Scientist: The target is the [phosphatase 2A protein]-leucine-carboxy methyltransferase from Mesangiospermae, or possibly one domain of it.

Target sequence: MAKPVSDSHSNREAVQATNDDASASKLSCVKKGYMKDDYVHLFVRRPVRRSPIINRGYFARWAALRKLLNQFLDTEKNGGEKGNLKKQVLSLGAGFDTTYFQLQDEGRAPHLYVELDFKEVTSKKTTLIETCNHLRDKIGATASISQEKGEVLSDHYKLLPIDLRNIQQLDDVIALAGMDRRYVLTVNFLPLLFI

Starting minibinder sequence: GYPVIIIQSMMENEEALEKSLKMIKEFKKAFGIYDKKLFKKAVKKIKKEYKKFKKGKITNTELAVAVIKIQEKNVKDVLKLQ

Predicted complex (target, then binder):
Amino acid sequence: MAKPVSDSHSNREAVQATNDDASASKLSCVKKGYMKDDYVHLFVRRPVRRSPIINRGYFARWAALRKLLNQFLDTEKNGGEKGNLKKQVLSLGAGFDTTYFQLQDEGRAPHLYVELDFKEVTSKKTTLIETCNHLRDKIGATASISQEKGEVLSDHYKLLPIDLRNIQQLDDVIALAGMDRRYVLTVNFLPLLFI
Amino acid sequence: GYPVIIIQSMMENEEALEKSLKMIKEFKKAFGIYDKKLFKKAVKKIKKEYKKFKKGKITNTELAVAVIKIQEKNVKDVLKLQ
Repeated sequence: MAKPVSDSHSNREAVQATNDDASASKLSCVKKGYMKDDYVHLFVRRPVRRSPIINRGYFARWAALRKLLNQFLDTEKNGGEKGNLKKQVLSLGAGFDTTYFQLQDEGRAPHLYVELDFKEVTSKKTTLIETCNHLRDKIGATASISQEKGEVLSDHYKLLPIDLRNIQQLDDVIALAGMDRRYVLTVNFLPLLFI
Repeated sequence: GYPVIIIQSMMENEEALEKSLKMIKEFKKAFGIYDKKLFKKAVKKIKKEYKKFKKGKITNTELAVAVIKIQEKNVKDVLKLQ
């Protein structure tokens, strides 16, 4: 949701409100039975009820994205494709999206799932991941979690802050994350960063 | 706003590119942001950037950014028709 940011409040409050609204919409869809997400309730502070039209619209967008993701994860050939050990997902600006955790439950998680967002967002998400056992257990006991840096670094999931206004930072972060661009699906939710 | 997708993992050859463009088309139809004429225009621009990438004139990241910009303009133009 792209609403004007109030000058009377910090940009952090505006970012938080946008992420909360998206999570609340997803939770409304889950509670009404449009889709399954066992994790979204961990990110919603104030549950809200949405109209049937809003729920159906959100579900359609979610289903389209999941269909694309599943097609990507399933489209490889032979033993390398059979193993799917090289498939990678890069998610830009998805906020409190829970897709990685859902894929883990389904046994469909790619070899590497990388989420990049503003530090304000990654710091909050890192805190929620660290403090919620249900989320932390899915990241693994050996994960490096730093609330101060806004980073989660594990074998198969990485959450990292980035300022996408600097194109060189993207190359550096992709390299730091160990991604192989030949096998990456990138989904960008950050339209405002390029306007 | 609408998410914009890029497909770096299928840029190995023209067959992989065509499969990726087909997936993007299906995504846009599902999101209600597909227009045949405007999508053909976006595809043409994407293929030009892909050729630059294959010739080594732009990096993988520069291709990704170009594709994002092309798709953002495509979505904007489609929404103006609605």

The structures and binding changes we discuss are all computational predictions rather than experimental observations.

What does A64L do in the binder's fourth helix?

Colleague: Predicted affinity rises sharply, and this mutant becomes the current lead. The alanine has no consistent contact with the target, while the leucine just reaches target R181. A larger hydrophobic side chain may fill space that alanine leaves empty, although such a light touch hardly explains the size of the gain.

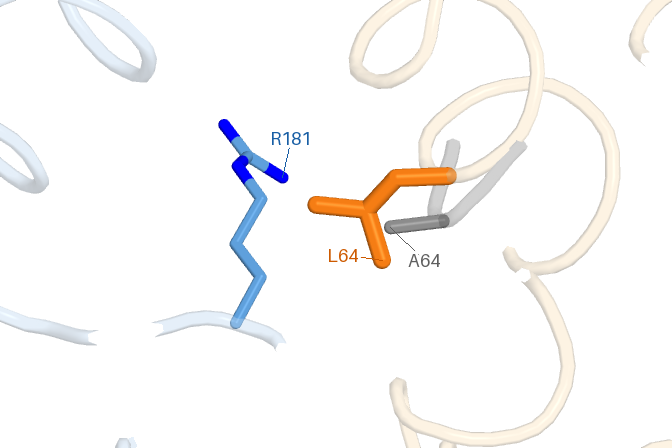
Binder mutation A64L beside target R181, with the old side chain in gray, the new one in orange and the target in blue. Here and below, any dashes link polar atoms that lie close in one sampled model; the text follows the consensus of the predictions, so the two can differ.

Scientist: With L64 in place, what about F31M in the second helix?

Colleague: F31M is predicted to be helpful, so the current lead now carries A64L/F31M. Methionine rests against target R61 and A64, just as phenylalanine does, and elsewhere binder L64 settles against target T186. The flexible side chain may fit this target helix more comfortably than a rigid ring, but its unchanged partners leave the reason uncertain.

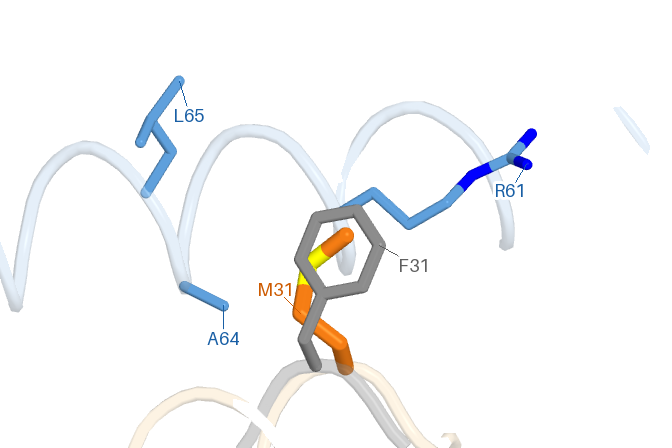
Binder mutation F31M with target R61, A64 and L65.

Scientist: How does V4N fare in the binder's strand?

Colleague: It is predicted to be very harmful. Valine's backbone hydrogen-bonds to that of target N188, whereas asparagine only grazes target T186. The binder shifts, and among the losses is the hydrogen bond from binder T61 to target R181. Valine favors an extended backbone much more than asparagine does, so it probably helps hold the two proteins' strands together.

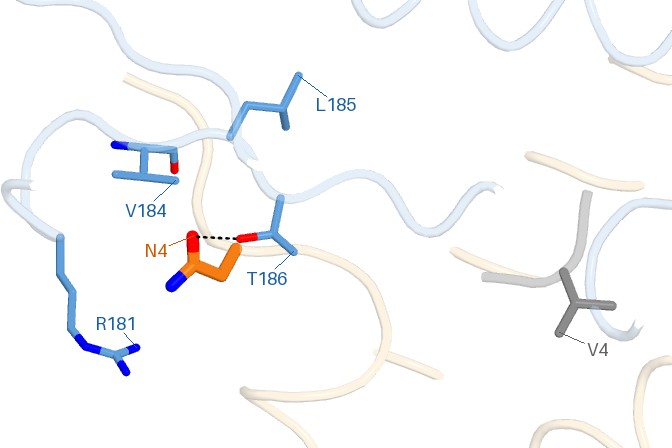
Binder mutation V4N with target R181, V184, L185 and T186, the old binder overlaid on the new pose.

Scientist: And Q8V, in the first helix?

Colleague: Predicted affinity falls steeply. Glutamine lies against target V184 and shares a backbone hydrogen bond with it, while valine contacts target L185 instead. The binder moves so that its I5 replaces its V4 as the backbone partner of target N188, and binder P3 leaves target F189. That looks like a slip in strand alignment, suggesting that glutamine helps set the register.

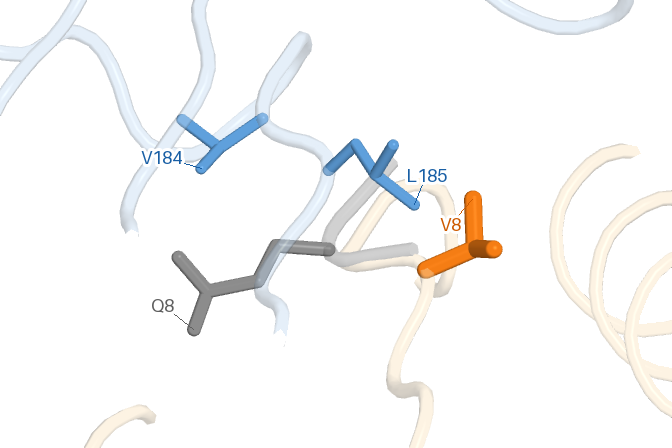
Binder mutation Q8V with target V184 and L185, the old binder overlaid on the new pose.

Scientist: What happens with I68S in the fourth helix?

Colleague: This mutation is predicted to be strongly harmful. Isoleucine nestles against target N188 and L192, but serine keeps only L192. A small polar side chain presumably cannot cover this patch, where the target's strand runs into a loop, as a bulky hydrophobic one does.

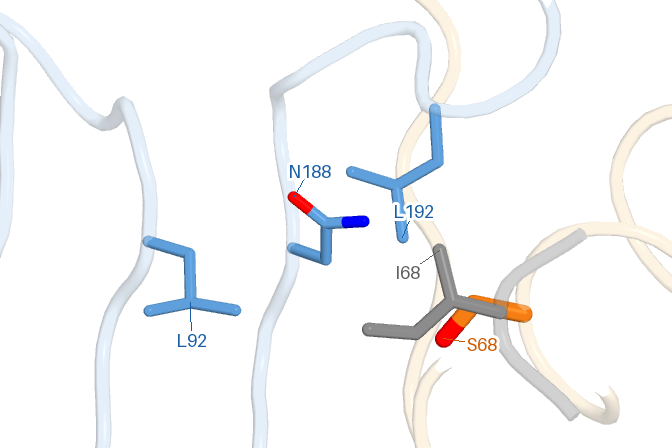
Binder mutation I68S with target L92, N188 and L192.

Scientist: Back at binder position 64, how does L64Y compare?

Colleague: Predicted affinity falls, so leucine stays. Tyrosine keeps the contact with target T186 and adds target L170, while binder V65 and I68 reach target I195. However, binder I6 loses its packing against target T186, binder T61 its hydrogen bond to target R181, and binder E72 its contact with target P191. The ring may be large enough to displace its neighbors, making leucine a better size than either alanine or tyrosine.

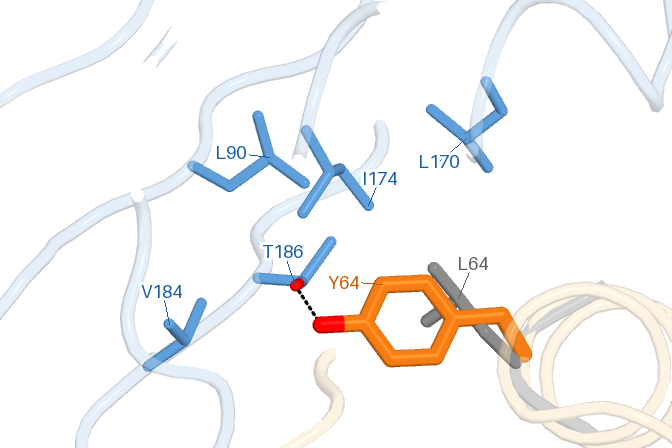
Binder mutation L64Y with target L90, L170, I174, V184 and T186.

Scientist: What about E72N, farther along that helix?

Colleague: It is predicted to be harmless, with no gain either, and the current lead keeps glutamate. Glutamate hydrogen-bonds to target N188 and the backbone of target L192 and L193, and lies along the loop from P191 to L193. The shorter asparagine retains only a contact with L192. The contacts don't explain why losing so much costs so little.

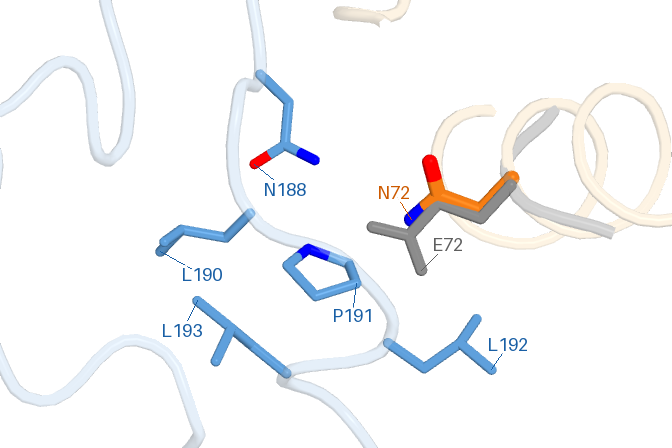
Binder mutation E72N with target N188, L190, P191, L192 and L193.

Scientist: How does the binder respond to Y2K in its opening loop?

Colleague: With Y2K, predicted affinity falls a long way. Tyrosine leans on target R61, whereas lysine finds no lasting partner. Binder I6, Q8 and M23 also lose packing against target T186, V184 and Q71, respectively. An aromatic ring can sit favorably against arginine, while lysine brings a like charge, which may loosen this end of the binder.

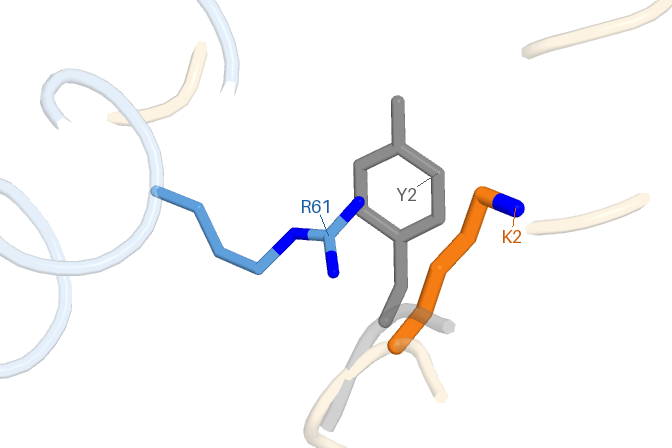
Binder mutation Y2K with target R61.

Scientist: What does F27N do in the second helix?

Colleague: F27N is predicted to be highly harmful. Phenylalanine spans target A64, L65 and L68, a hydrophobic helix face, and asparagine reaches only L68. The binder repositions, with its I5 leaving target V187 and its A30 leaving target A64. A small polar amide is probably a poor cover for that greasy surface.

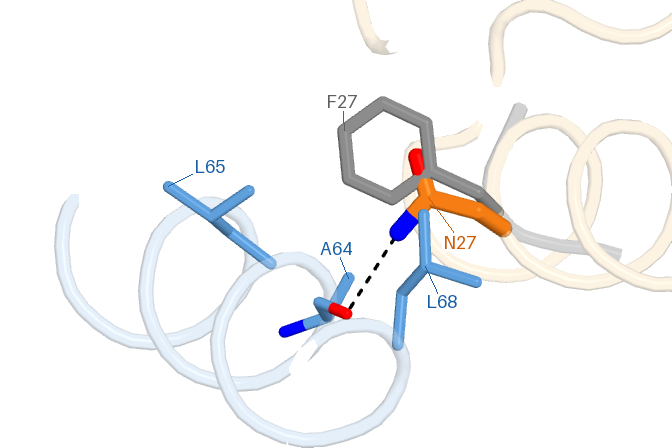
Binder mutation F27N with target A64, L65 and L68.

Scientist: And K73W in the fourth helix?

Colleague: Predicted affinity stays about level, so the current lead stands. Lysine and tryptophan both merely brush target L193. The modelled pose does change: binder Y2 gains target D21, A22 and Y58, while binder I5 loses target L68 and V187, and binder I6 loses its backbone hydrogen bond to target T186. Those changes may offset one another.

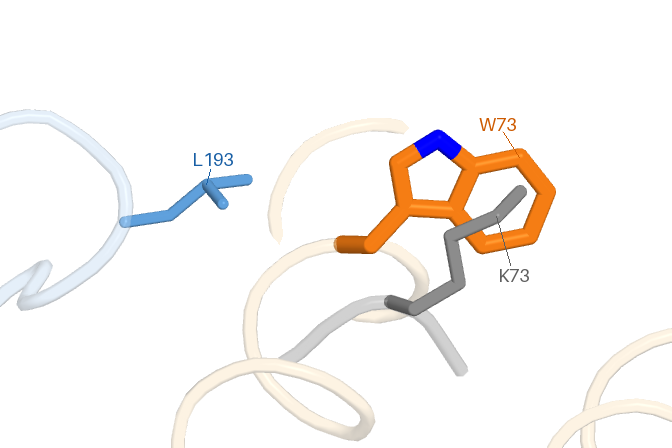
Binder mutation K73W with target L193.

Scientist: What about K73M at the same position?

Colleague: That is predicted to be harmless too, and it isn't carried forward. Lysine's faint contact with target L193 disappears, and methionine makes no stable one of its own. Together with the tryptophan mutant, this suggests a peripheral position where the side chain matters little.

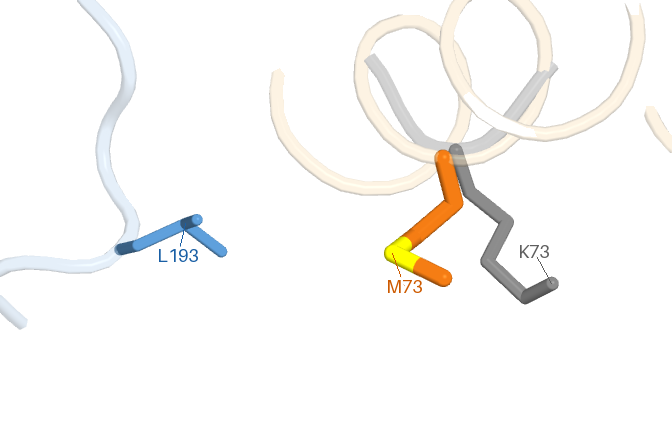
Binder mutation K73M with target L193.

Scientist: How does I7P fare, at the end of the binder's strand?

Colleague: Predicted affinity rises, and I7P joins the current lead. Isoleucine contacts target F72, whereas proline sits against target L185. Binder I5 switches from target V187 to L185, and the backbone of binder G1 gains a hydrogen bond to target R61, although binder M23 and A30 lose target Q71 and A64, respectively. Proline restricts the backbone, so it may steady the junction between the strand and the first helix.

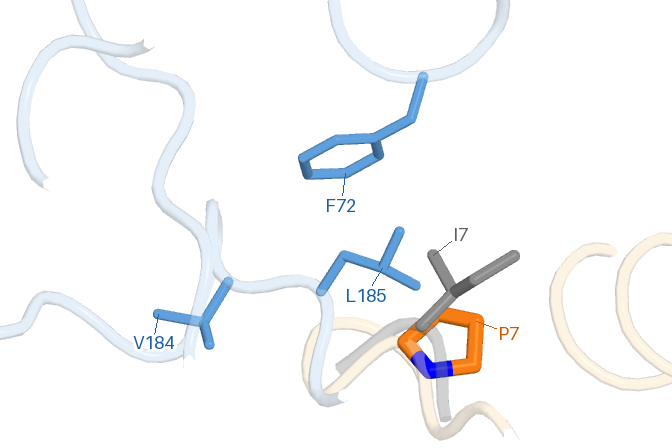
Binder mutation I7P with target F72, V184 and L185.

Scientist: On that background, what does K69L do in the fourth helix?

Colleague: It leaves predicted affinity essentially unchanged, so lysine remains. Lysine only skims target F194, and leucine has no persistent target contact. Binder I5 loses target L185 and binder S9 its backbone hydrogen bond to target R181, without evident cost. Extra hydrophobicity seems to offer little where the side chain doesn't engage the target.

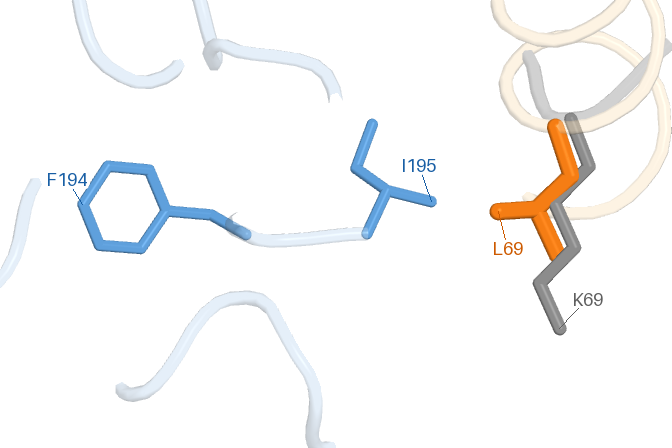
Binder mutation K69L with target F194 and I195.

Scientist: Returning to binder position 27, what about F27I?

Colleague: F27I is predicted to be harmless, though it doesn't displace the current lead. Isoleucine gives up phenylalanine's contact with target A64 but keeps target L65 and L68. Set beside the asparagine mutant, this suggests that the position needs hydrophobic bulk against those leucines, and that an aromatic ring is optional.

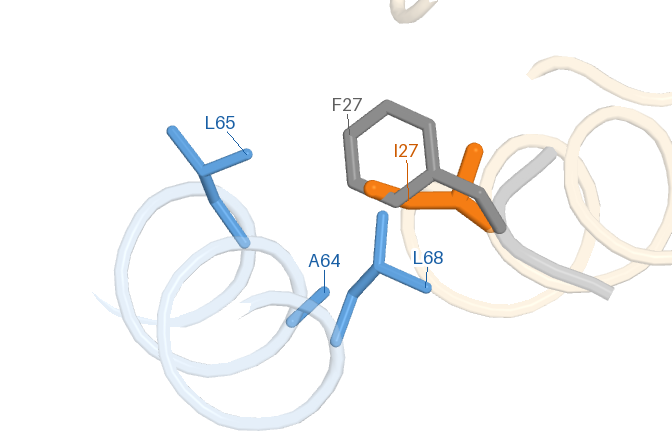
Binder mutation F27I with target A64, L65 and L68.

Scientist: And I5L in the strand?

Colleague: Predicted affinity holds roughly steady, and isoleucine stays. Both side chains touch target L68, with leucine trading target L185 for V187. Nearby, binder M23, E26 and A30 pick up target L185, L68 and A64, respectively. The site appears to accept either shape of a similarly sized hydrophobic residue.

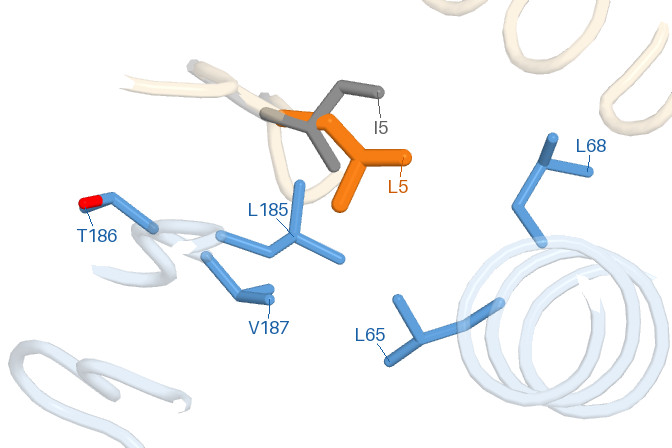
Binder mutation I5L with target L65, L68, L185, T186 and V187.

Scientist: Which design comes out best overall?

Colleague: The one carrying I7P/F31M/A64L, whose predicted affinity is far above that of the starting design and whose interface is modelled with confidence.

Its sequence is: GYPVIIPQSMMENEEALEKSLKMIKEFKKAMGIYDKKLFKKAVKKIKKEYKKFKKGKITNTELLVAVIKIQEKNVKDVLKLQ

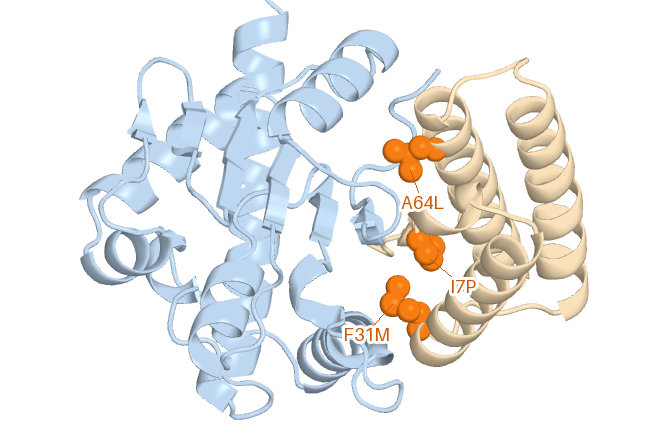
The whole final complex, with the target in pale blue, the binder in pale orange and the side chains changed by I7P/F31M/A64L as orange spheres.

Scientist: So what does this target want from a binder?

Colleague: The predictions favor strand pairing, with the backbones of binder V4, I6 and Q8 hydrogen-bonded to target N188, T186 and V184. They prefer a strand-forming residue at binder position 4, proline at 7 and glutamine at 8, preceded by an aromatic residue at 2 against target R61.

Hydrophobic side chains flank that pairing. Isoleucine or leucine at binder position 5 and phenylalanine or isoleucine at 27 cover the area around target L68. Methionine is favored at binder position 31, though it has no steady target contact in the final model. On the binder's fourth helix, a medium-sized leucine at 64 meets target T186 and isoleucine at 68 meets target N188. Binder T61 adds hydrogen bonds to target D171 and R181, but no mutant tests it.

The predictions argue against small polar residues at binder positions 4, 27 and 68, lysine at 2, valine at 8, and either alanine or tyrosine at 64. Binder positions 69, 72 and 73 tolerate the substitutions tried, so they look like the places with room to vary.